# Shaping a minibinder for an Alcanivorax ketosteroid isomerase-like protein

The target is a ketosteroid isomerase-like protein from Alcanivorax, possibly a single domain of it.

Target sequence: MTSNTTPQDSIREMAARWLDAIKAKDREGVLAMYSPSIRSFDVIFAQQVQGEEDYRQHWDRCMALCPGEPLFEMYDVTITVEGQLAVTHGLFKCGCEDENGEQKTGWMRGTLVWQQQGGEWLIVHEHLSNTYDPVSGDLITDWQPDHVPVPLMPVHTHS

Its binding site combines helical residues D54, Q57, D60, R61, A64 and L65, loop residues F45, A46, P67, E99 and N100, and strand residue E102. The binder has 70 residues and meets this surface with two helices.

Starting binder: SKAIEKIKEDFLAAMETVKESMEKFLATEKDYYASKNKEFTDETENKIVAMFGKRADNAYEYYKEKVAAQ

Predicted starting complex, target first:
Amino acid sequence: MTSNTTPQDSIREMAARWLDAIKAKDREGVLAMYSPSIRSFDVIFAQQVQGEEDYRQHWDRCMALCPGEPLFEMYDVTITVEGQLAVTHGLFKCGCEDENGEQKTGWMRGTLVWQQQGGEWLIVHEHLSNTYDPVSGDLITDWQPDHVPVPLMPVHTHS
Amino acid sequence: SKAIEKIKEDFLAAMETVKESMEKFLATEKDYYASKNKEFTDETENKIVAMFGKRADNAYEYYKEKVAAQ
Repeated sequence: MTSNTTPQDSIREMAARWLDAIKAKDREGVLAMYSPSIRSFDVIFAQQVQGEEDYRQHWDRCMALCPGEPLFEMYDVTITVEGQLAVTHGLFKCGCEDENGEQKTGWMRGTLVWQQQGGEWLIVHEHLSNTYDPVSGDLITDWQPDHVPVPLMPVHTHS
Repeated sequence: SKAIEKIKEDFLAAMETVKESMEKFLATEKDYYASKNKEFTDETENKIVAMFGKRADNAYEYYKEKVAAQ
């Protein structure tokens, strides 16, 4: 790793590309950033998703619920790198354009685990979750920030 | 009025979108269940239809508010 490109900068760039691929509904572009042995704990559907074919099925199920334009943004990001392993923590704002043309959004939190494989950083694990209200039993998706969340900036916005 | 007629047209378009989304999700789920050798039961289908019924209700309330604002 050179002094001009930190591992954290590399991970930030990869995370921005990951978000862009999701917004574009580019399933294969997202999968290209995943290890073939990806293990995903998503907030919806199956208990876990393992491997590329399982992920393709999961993706199709998720996208079938969002026929309009998806929104998927990451905020308040922390990146920790140690050797060939990296961890990204973030708050996610997710949404889909509804039948009325409005973006319906909600908040969740997530962790991505990255590993260098063959000289490239690949996602080996993702964990996405909501909190829930034990009084009502409902998932809490309508977090009201007590601060201004700081978005993950794409690398190309600082030319 | 023309404003109310436009709102009615937008509502009908939203209802068509809900229907199309439901049909796509049902087809996707049937394929998924088949790939896992799981039976896609009437109960599962009814729950999916109810979920999209709720989306239709929400769209109705949205357009009802727009009419009231006229």

All structures here are computed models, so every effect on binding is a prediction and not a measurement. Each round makes replacements in the baseline, the best binder so far.

## Round 1: A14L/E29D

What happens when A14L enlarges one side chain in helix 1 and E29D shortens another?

Prediction: Binding is greatly reduced, and the model cannot place the binder reliably. In the baseline, A14 rests against the target's E99, and E29 forms a salt bridge with its R61. Aspartate keeps the charge but may lack the reach, or leucine may crowd E99.

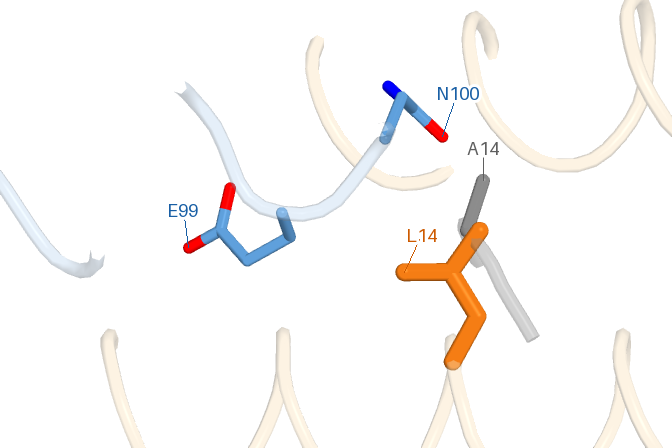
A14L near target E99 and N100, with the old side chain in gray, the new in orange and target residues in blue. In every panel, a dashed line is a polar contact in that particular model; the text follows the consensus of the predictions, so the two can differ.

## Round 2: F25L/K36E/Y62F

How does the binder fare with F25L/K36E/Y62F?

Prediction: It is far inferior by the score. F25 touches the target's F45, A64 and L65, whereas leucine reaches only A64. Reversing the charge at 36 removes the salt bridge to target D54. F62 stays against target N100 and E102 but has no hydroxyl to bond with E102. Any of these losses could contribute.

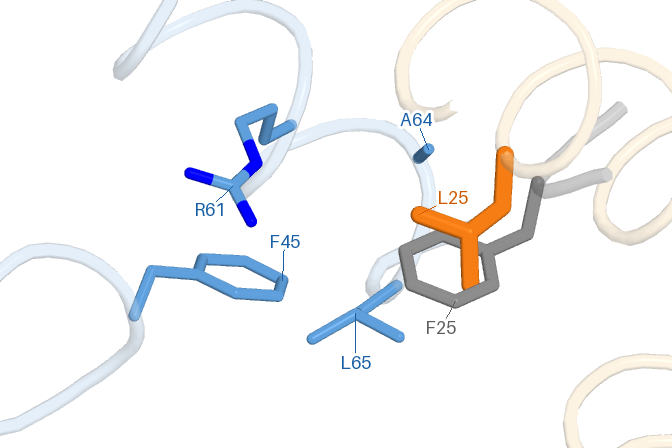
F25L with target F45, R61, A64 and L65.

## Round 3: K24E/K38L

What comes of removing two lysines through K24E/K38L?

Prediction: Binding is improved, and this becomes the baseline. Position 24 lies against the target's A64 with either side chain, while loop position 38 makes no lasting contact. Elsewhere, the binder's R55 gains a hydrogen bond to the backbone of target L65, and its Y63 leaves target N100. The replaced residues' own contacts do not explain the gain.

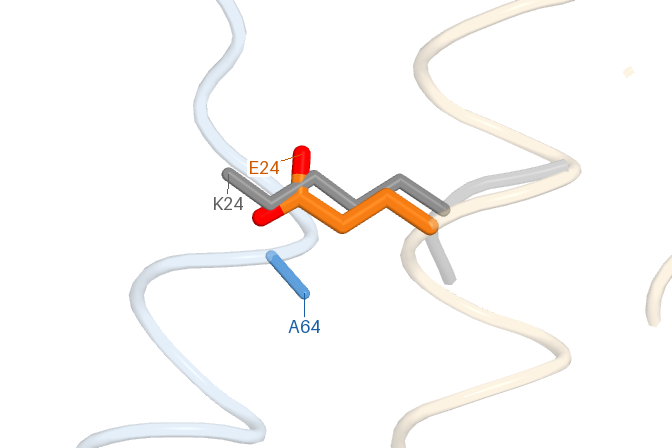
K24E beside target A64.

## Round 4: A14K/A59L

Is there room for longer side chains in A14K/A59L?

Prediction: The pair is expected to reduce affinity sharply. K14 touches the target's E99, as alanine does, without forming a salt bridge, and position 59 still only grazes target N100. Meanwhile, the binder's T17 loses E99 and its Y62 loses E102, suggesting that the added bulk disturbs the fit along this loop.

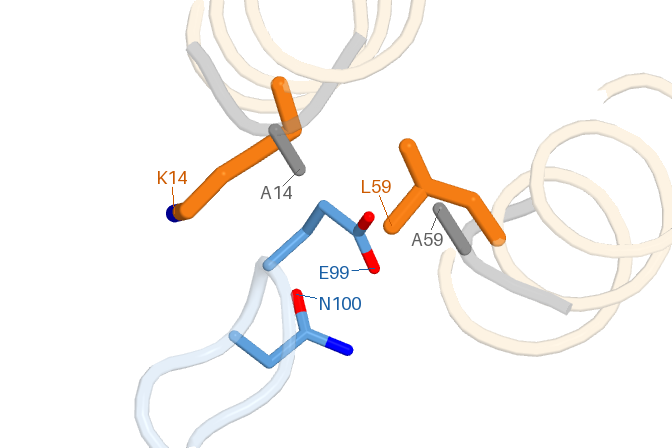
A14K and A59L near target E99 and N100.

## Round 5: T17I/T28L/A59V

What does the more hydrophobic combination T17I/T28L/A59V do?

Prediction: It is expected to enhance affinity, and all three replacements join the baseline. I17 keeps the target's E99 and adds P67, L28 lies against target D60 and R61 as threonine does, and V59 brushes target E99 and N100. The binder's F52 and R55 now nestle against target L65, although Y62 loses its hydrogen bond to E102. Better nonpolar packing is a plausible cause, but no single replacement can be credited.

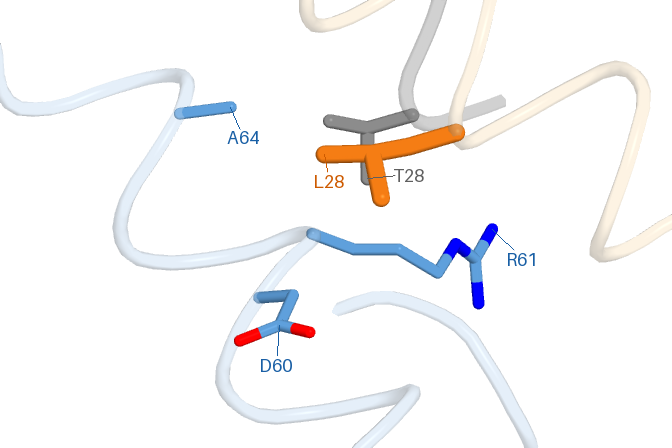
T28L with target D60, R61 and A64.

## Round 6: F52G/N58M

How does helix 2 respond to F52G/N58M?

Prediction: The change is very harmful to modelled binding. Glycine gives up the ring that covers the target's L65, and M58 loses asparagine's faint contact with target N100. New hydrogen bonds, from binder S21 to the target's A64 backbone and from Y62 to its E102, do not compensate. Glycine may also loosen the helix.

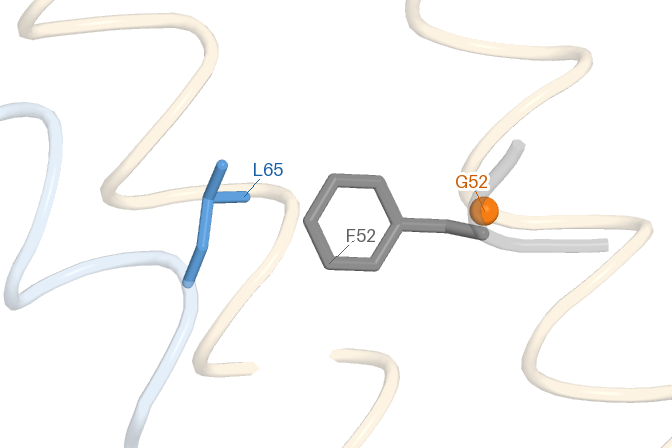
F52G beside target L65.

## Round 7: E24I/R55K/V59I

What follows from E24I/R55K/V59I, which keeps a positive charge at 55?

Prediction: The variant scores as markedly inferior. K55 retains the salt bridge to the target's E99 but loses arginine's packing and its hydrogen bond to the target's L65 backbone. I24 draws away from target A64, while I59 makes fuller contact with E99. Arginine's branched tip may serve both target residues in a way lysine cannot.

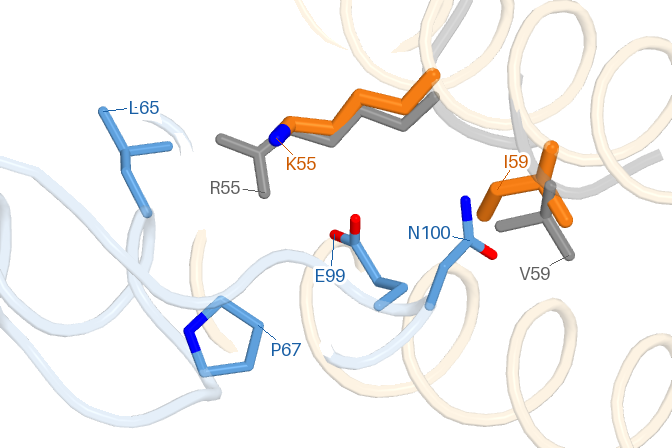
R55K and V59I with target L65, P67, E99 and N100.

## Round 8: F52N/R55L

What if F52N/R55L makes one position polar and another nonpolar?

Prediction: Binding is severely reduced, with no dependable placement of the binder. Both original residues contact the target's L65. Asparagine offers it little nonpolar surface, and leucine can supply neither arginine's backbone hydrogen bond nor its salt bridge to target E99.

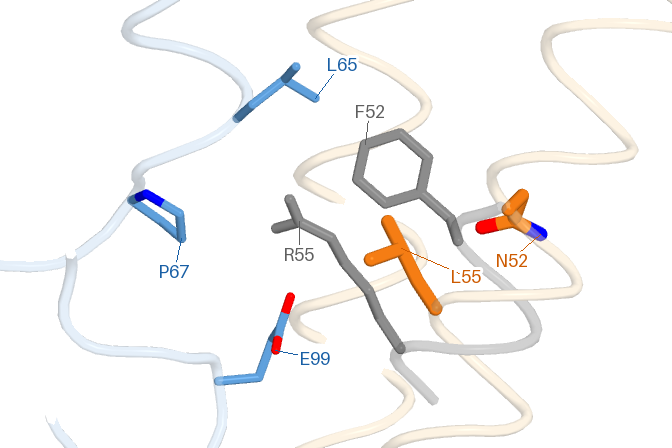
R55L and F52N with target L65, P67 and E99.

## Round 9: E29P/D31A/Y63D

What is the effect of E29P/D31A/Y63D?

Prediction: The set is predicted to be highly harmful, leaving the binding position uncertain. Baseline D31 and Y63 only skim the target's Q57 and N100, respectively, but E29 pairs with its R61. Proline removes that charge and probably distorts helix 1.

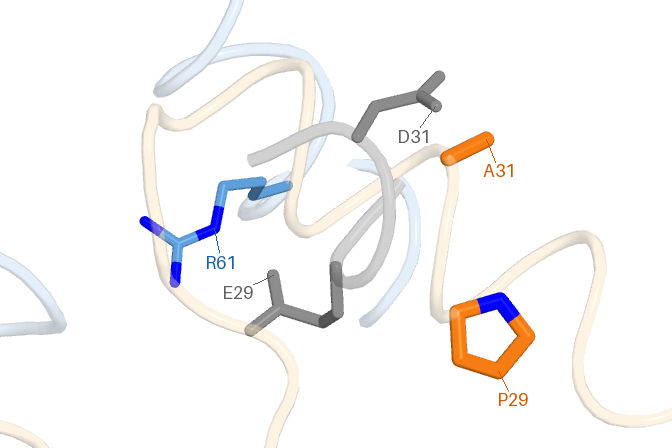
E29P and D31A near target R61, with the variant laid onto the baseline's pose.

## Round 10: V18H/E29N/Y62D

How do the polar replacements V18H/E29N/Y62D perform?

Prediction: Binding is strongly reduced. H18 keeps valine's contact with the target's E99, but N29 offers target R61 a hydrogen bond in place of a salt bridge. D62 still touches target N100 while bringing a negative charge close to E102, where tyrosine's ring sits in the baseline. Weaker attraction and new repulsion may both matter.

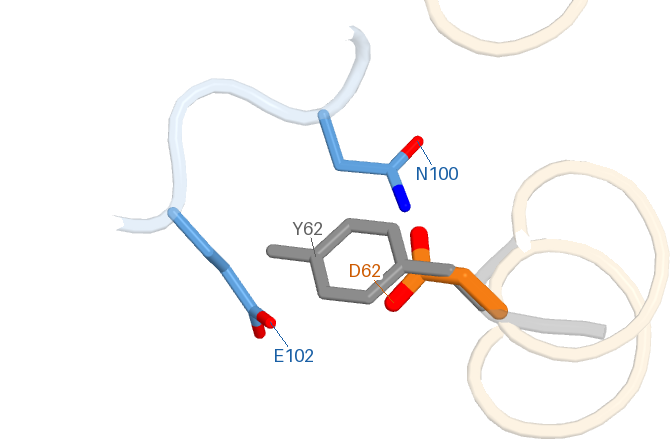
Y62D with target N100 and E102.

## Round 11: E24M/F25L/D31Y

Where does E24M/F25L/D31Y leave the design?

Prediction: It is much inferior by the score. M24 still meets the target's A64, and Y31 remains marginal at its Q57. L25 keeps target R61 and A64 but loses F45 and L65, both of which it also misses in round 2. Leucine seems too small to span this patch. The binder's S35 also loses its hydrogen bond to Q57.

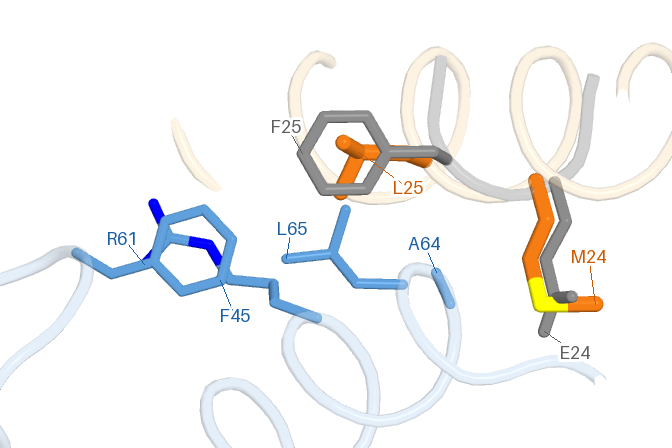
F25L and E24M with target F45, R61, A64 and L65.

## Round 12: E24V/E29A

What happens when E24V/E29A takes away two glutamates?

Prediction: This is expected to reduce affinity greatly, and no trustworthy complex emerges. Baseline E24 touches the target's A64, while E29 balances the charge of its R61. Alanine cannot do that, a likely factor, though valine's share is unknown.

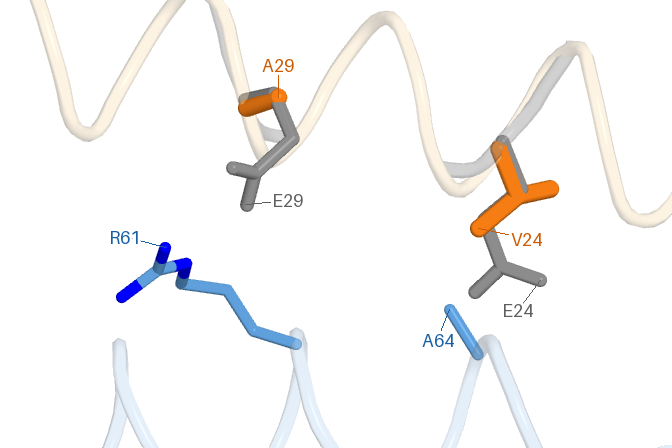
E24V and E29A near target R61 and A64, with the variant superimposed on the baseline's pose.

## Round 13: S35T/K36Y

How does S35T/K36Y affect the end of helix 1?

Prediction: Binding is reduced. T35 loses serine's hydrogen bond to the target's Q57. Y36 hydrogen-bonds to target D54 and Q57 but gives up lysine's salt bridge to D54. Binder L28, Y32 and R55 also lose some packing, so the new bonds may come at the cost of the wider fit.

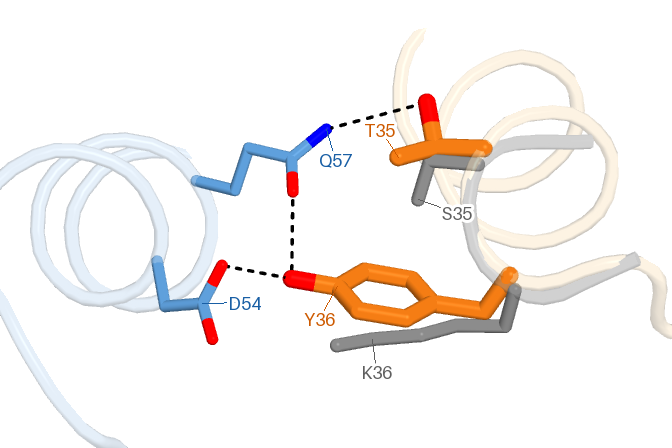
K36Y and S35T with target D54 and Q57.

## Round 14: L28R/S35E

What do the added charges of L28R/S35E bring?

Prediction: They are very harmful in the model, which finds no convincing binding position. Arginine replaces a leucine lying against the target's D60 and R61, and may be repelled by R61. Glutamate may be too long to reproduce serine's hydrogen bond to target Q57.

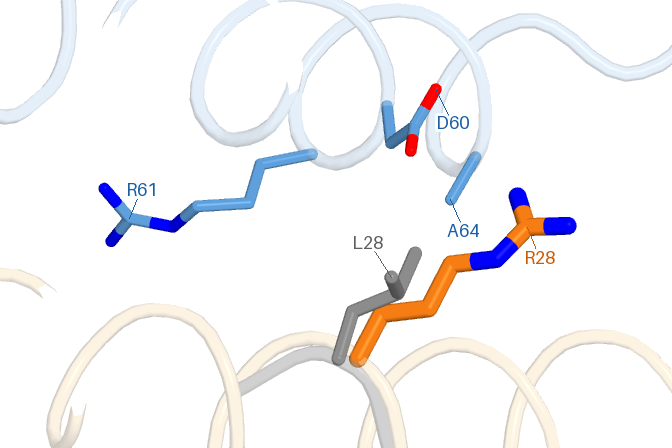
L28R near target D60, R61 and A64, with the variant overlaid on the baseline's pose.

## Round 15: D31R/R55W/Y62N

How does D31R/R55W/Y62N compare with the baseline?

Prediction: It is far inferior by the score, and its placement is unreliable. D31 has little contact to lose, but tryptophan cannot form R55's salt bridge to the target's E99. Asparagine also removes the ring that lies against target N100 and E102.

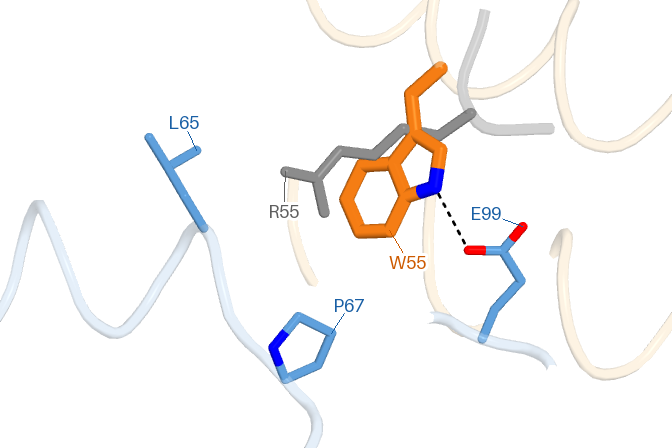
R55W with target L65, P67 and E99.

## Round 16: E29Q/D31N/Y32A

What results from two amides and an alanine in E29Q/D31N/Y32A?

Prediction: Binding is heavily reduced, and the complex cannot be modelled with confidence. Glutamine has E29's length without its charge, and alanine strips away the ring that rests on the target's Q57 and R61. Target R61 may thus lose both charge partner and cover, while N31 alters a marginal contact.

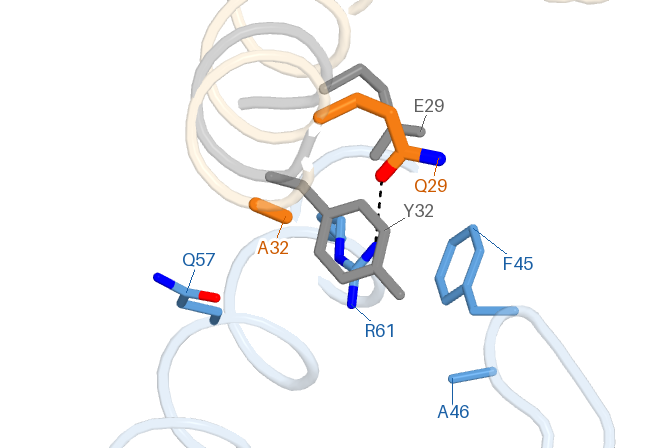
Y32A and E29Q with target F45, A46, Q57 and R61.

## Round 17: G53A/Y62H

What difference does G53A/Y62H make?

Prediction: The pair is harmless, with binding about unchanged, so the baseline stays. Position 53 has no lasting target contact either way. H62 preserves tyrosine's contacts with target N100 and E102 and adds a hydrogen bond to E102. A different polar ring appears to fit, without a clear gain.

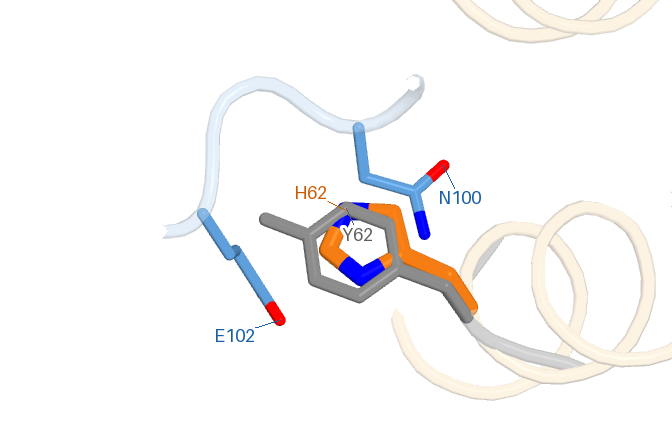
Y62H with target N100 and E102.

## Round 18: Y32F/K36R/F52Y

How do the chemically similar replacements Y32F/K36R/F52Y fare?

Prediction: Together they are expected to reduce affinity. F32 keeps the target's Q57 and R61, and R36 keeps the salt bridge to its D54. However, Y52 only brushes target A64 and L65, and binder R55 loses its packing against L65. Poorer coverage of that leucine is a possible explanation.

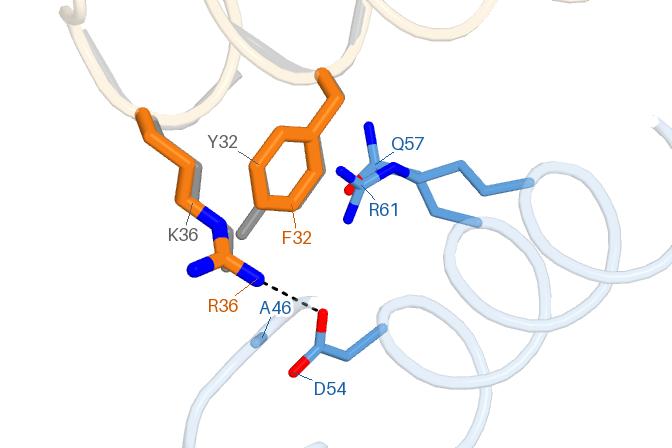
Y32F and K36R with target A46, D54, Q57 and R61.

## Round 19: S21A/F52D

What is the outcome of S21A/F52D?

Prediction: The pair is predicted to be severely harmful, and the binder's position is unresolved. Baseline S21 lies at the fringe of target A64 and P67, whereas F52 covers target L65. A short, charged aspartate is probably a poor partner for that nonpolar side chain.

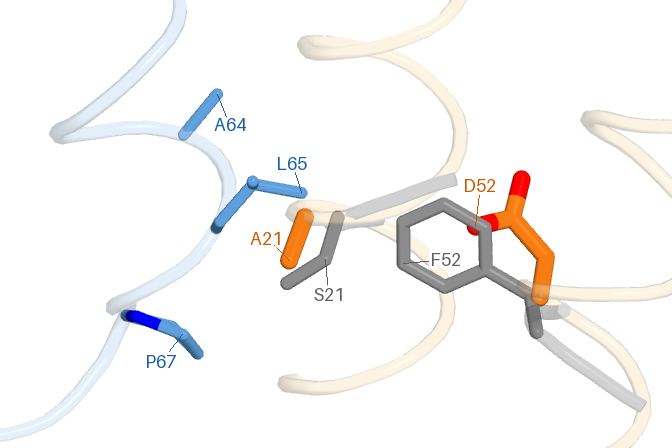
S21A and F52D with target A64, L65 and P67.

## The resulting design

The best design comes from round 5 and carries T17I/K24E/T28L/K38L/A59V. Its predicted binding is greatly improved over the start, and its interface is modelled with confidence.

Final binder: SKAIEKIKEDFLAAMEIVKESMEEFLALEKDYYASKNLEFTDETENKIVAMFGKRADNVYEYYKEKVAAQ

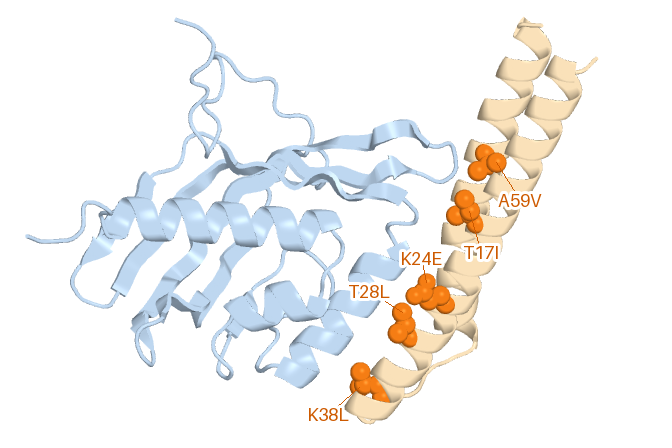
The final complex, with the target in pale blue, the binder in pale orange and side chains that differ from the start as orange spheres.

## What does this target want from a binder?

The predictions favor a nonpolar center bordered by matched charges, though every round combines replacements, so individual roles are inferred. Phenylalanines at binder positions 25 and 52 cover the target's L65, with F25 also reaching F45 and A64. Hydrophobic I17 and L28 extend the packing to target P67 and to D60 and R61, respectively.

Around them, the models favor glutamate at 29 for target R61, lysine at 36 for D54, and arginine at 55 for both E99 and the L65 backbone. Serine at 35 supplies a hydrogen bond to target Q57, a ring at 32 covers Q57 and R61, and tyrosine or histidine at 62 suits target N100 and E102.

The predictions argue against shrinking either phenylalanine, shortening or neutralizing E29, replacing R55, adding bulk at 14, or putting negative charge near target D54 or E102. Extra hydrogen bonds do not appear to make up for lost packing or salt bridges.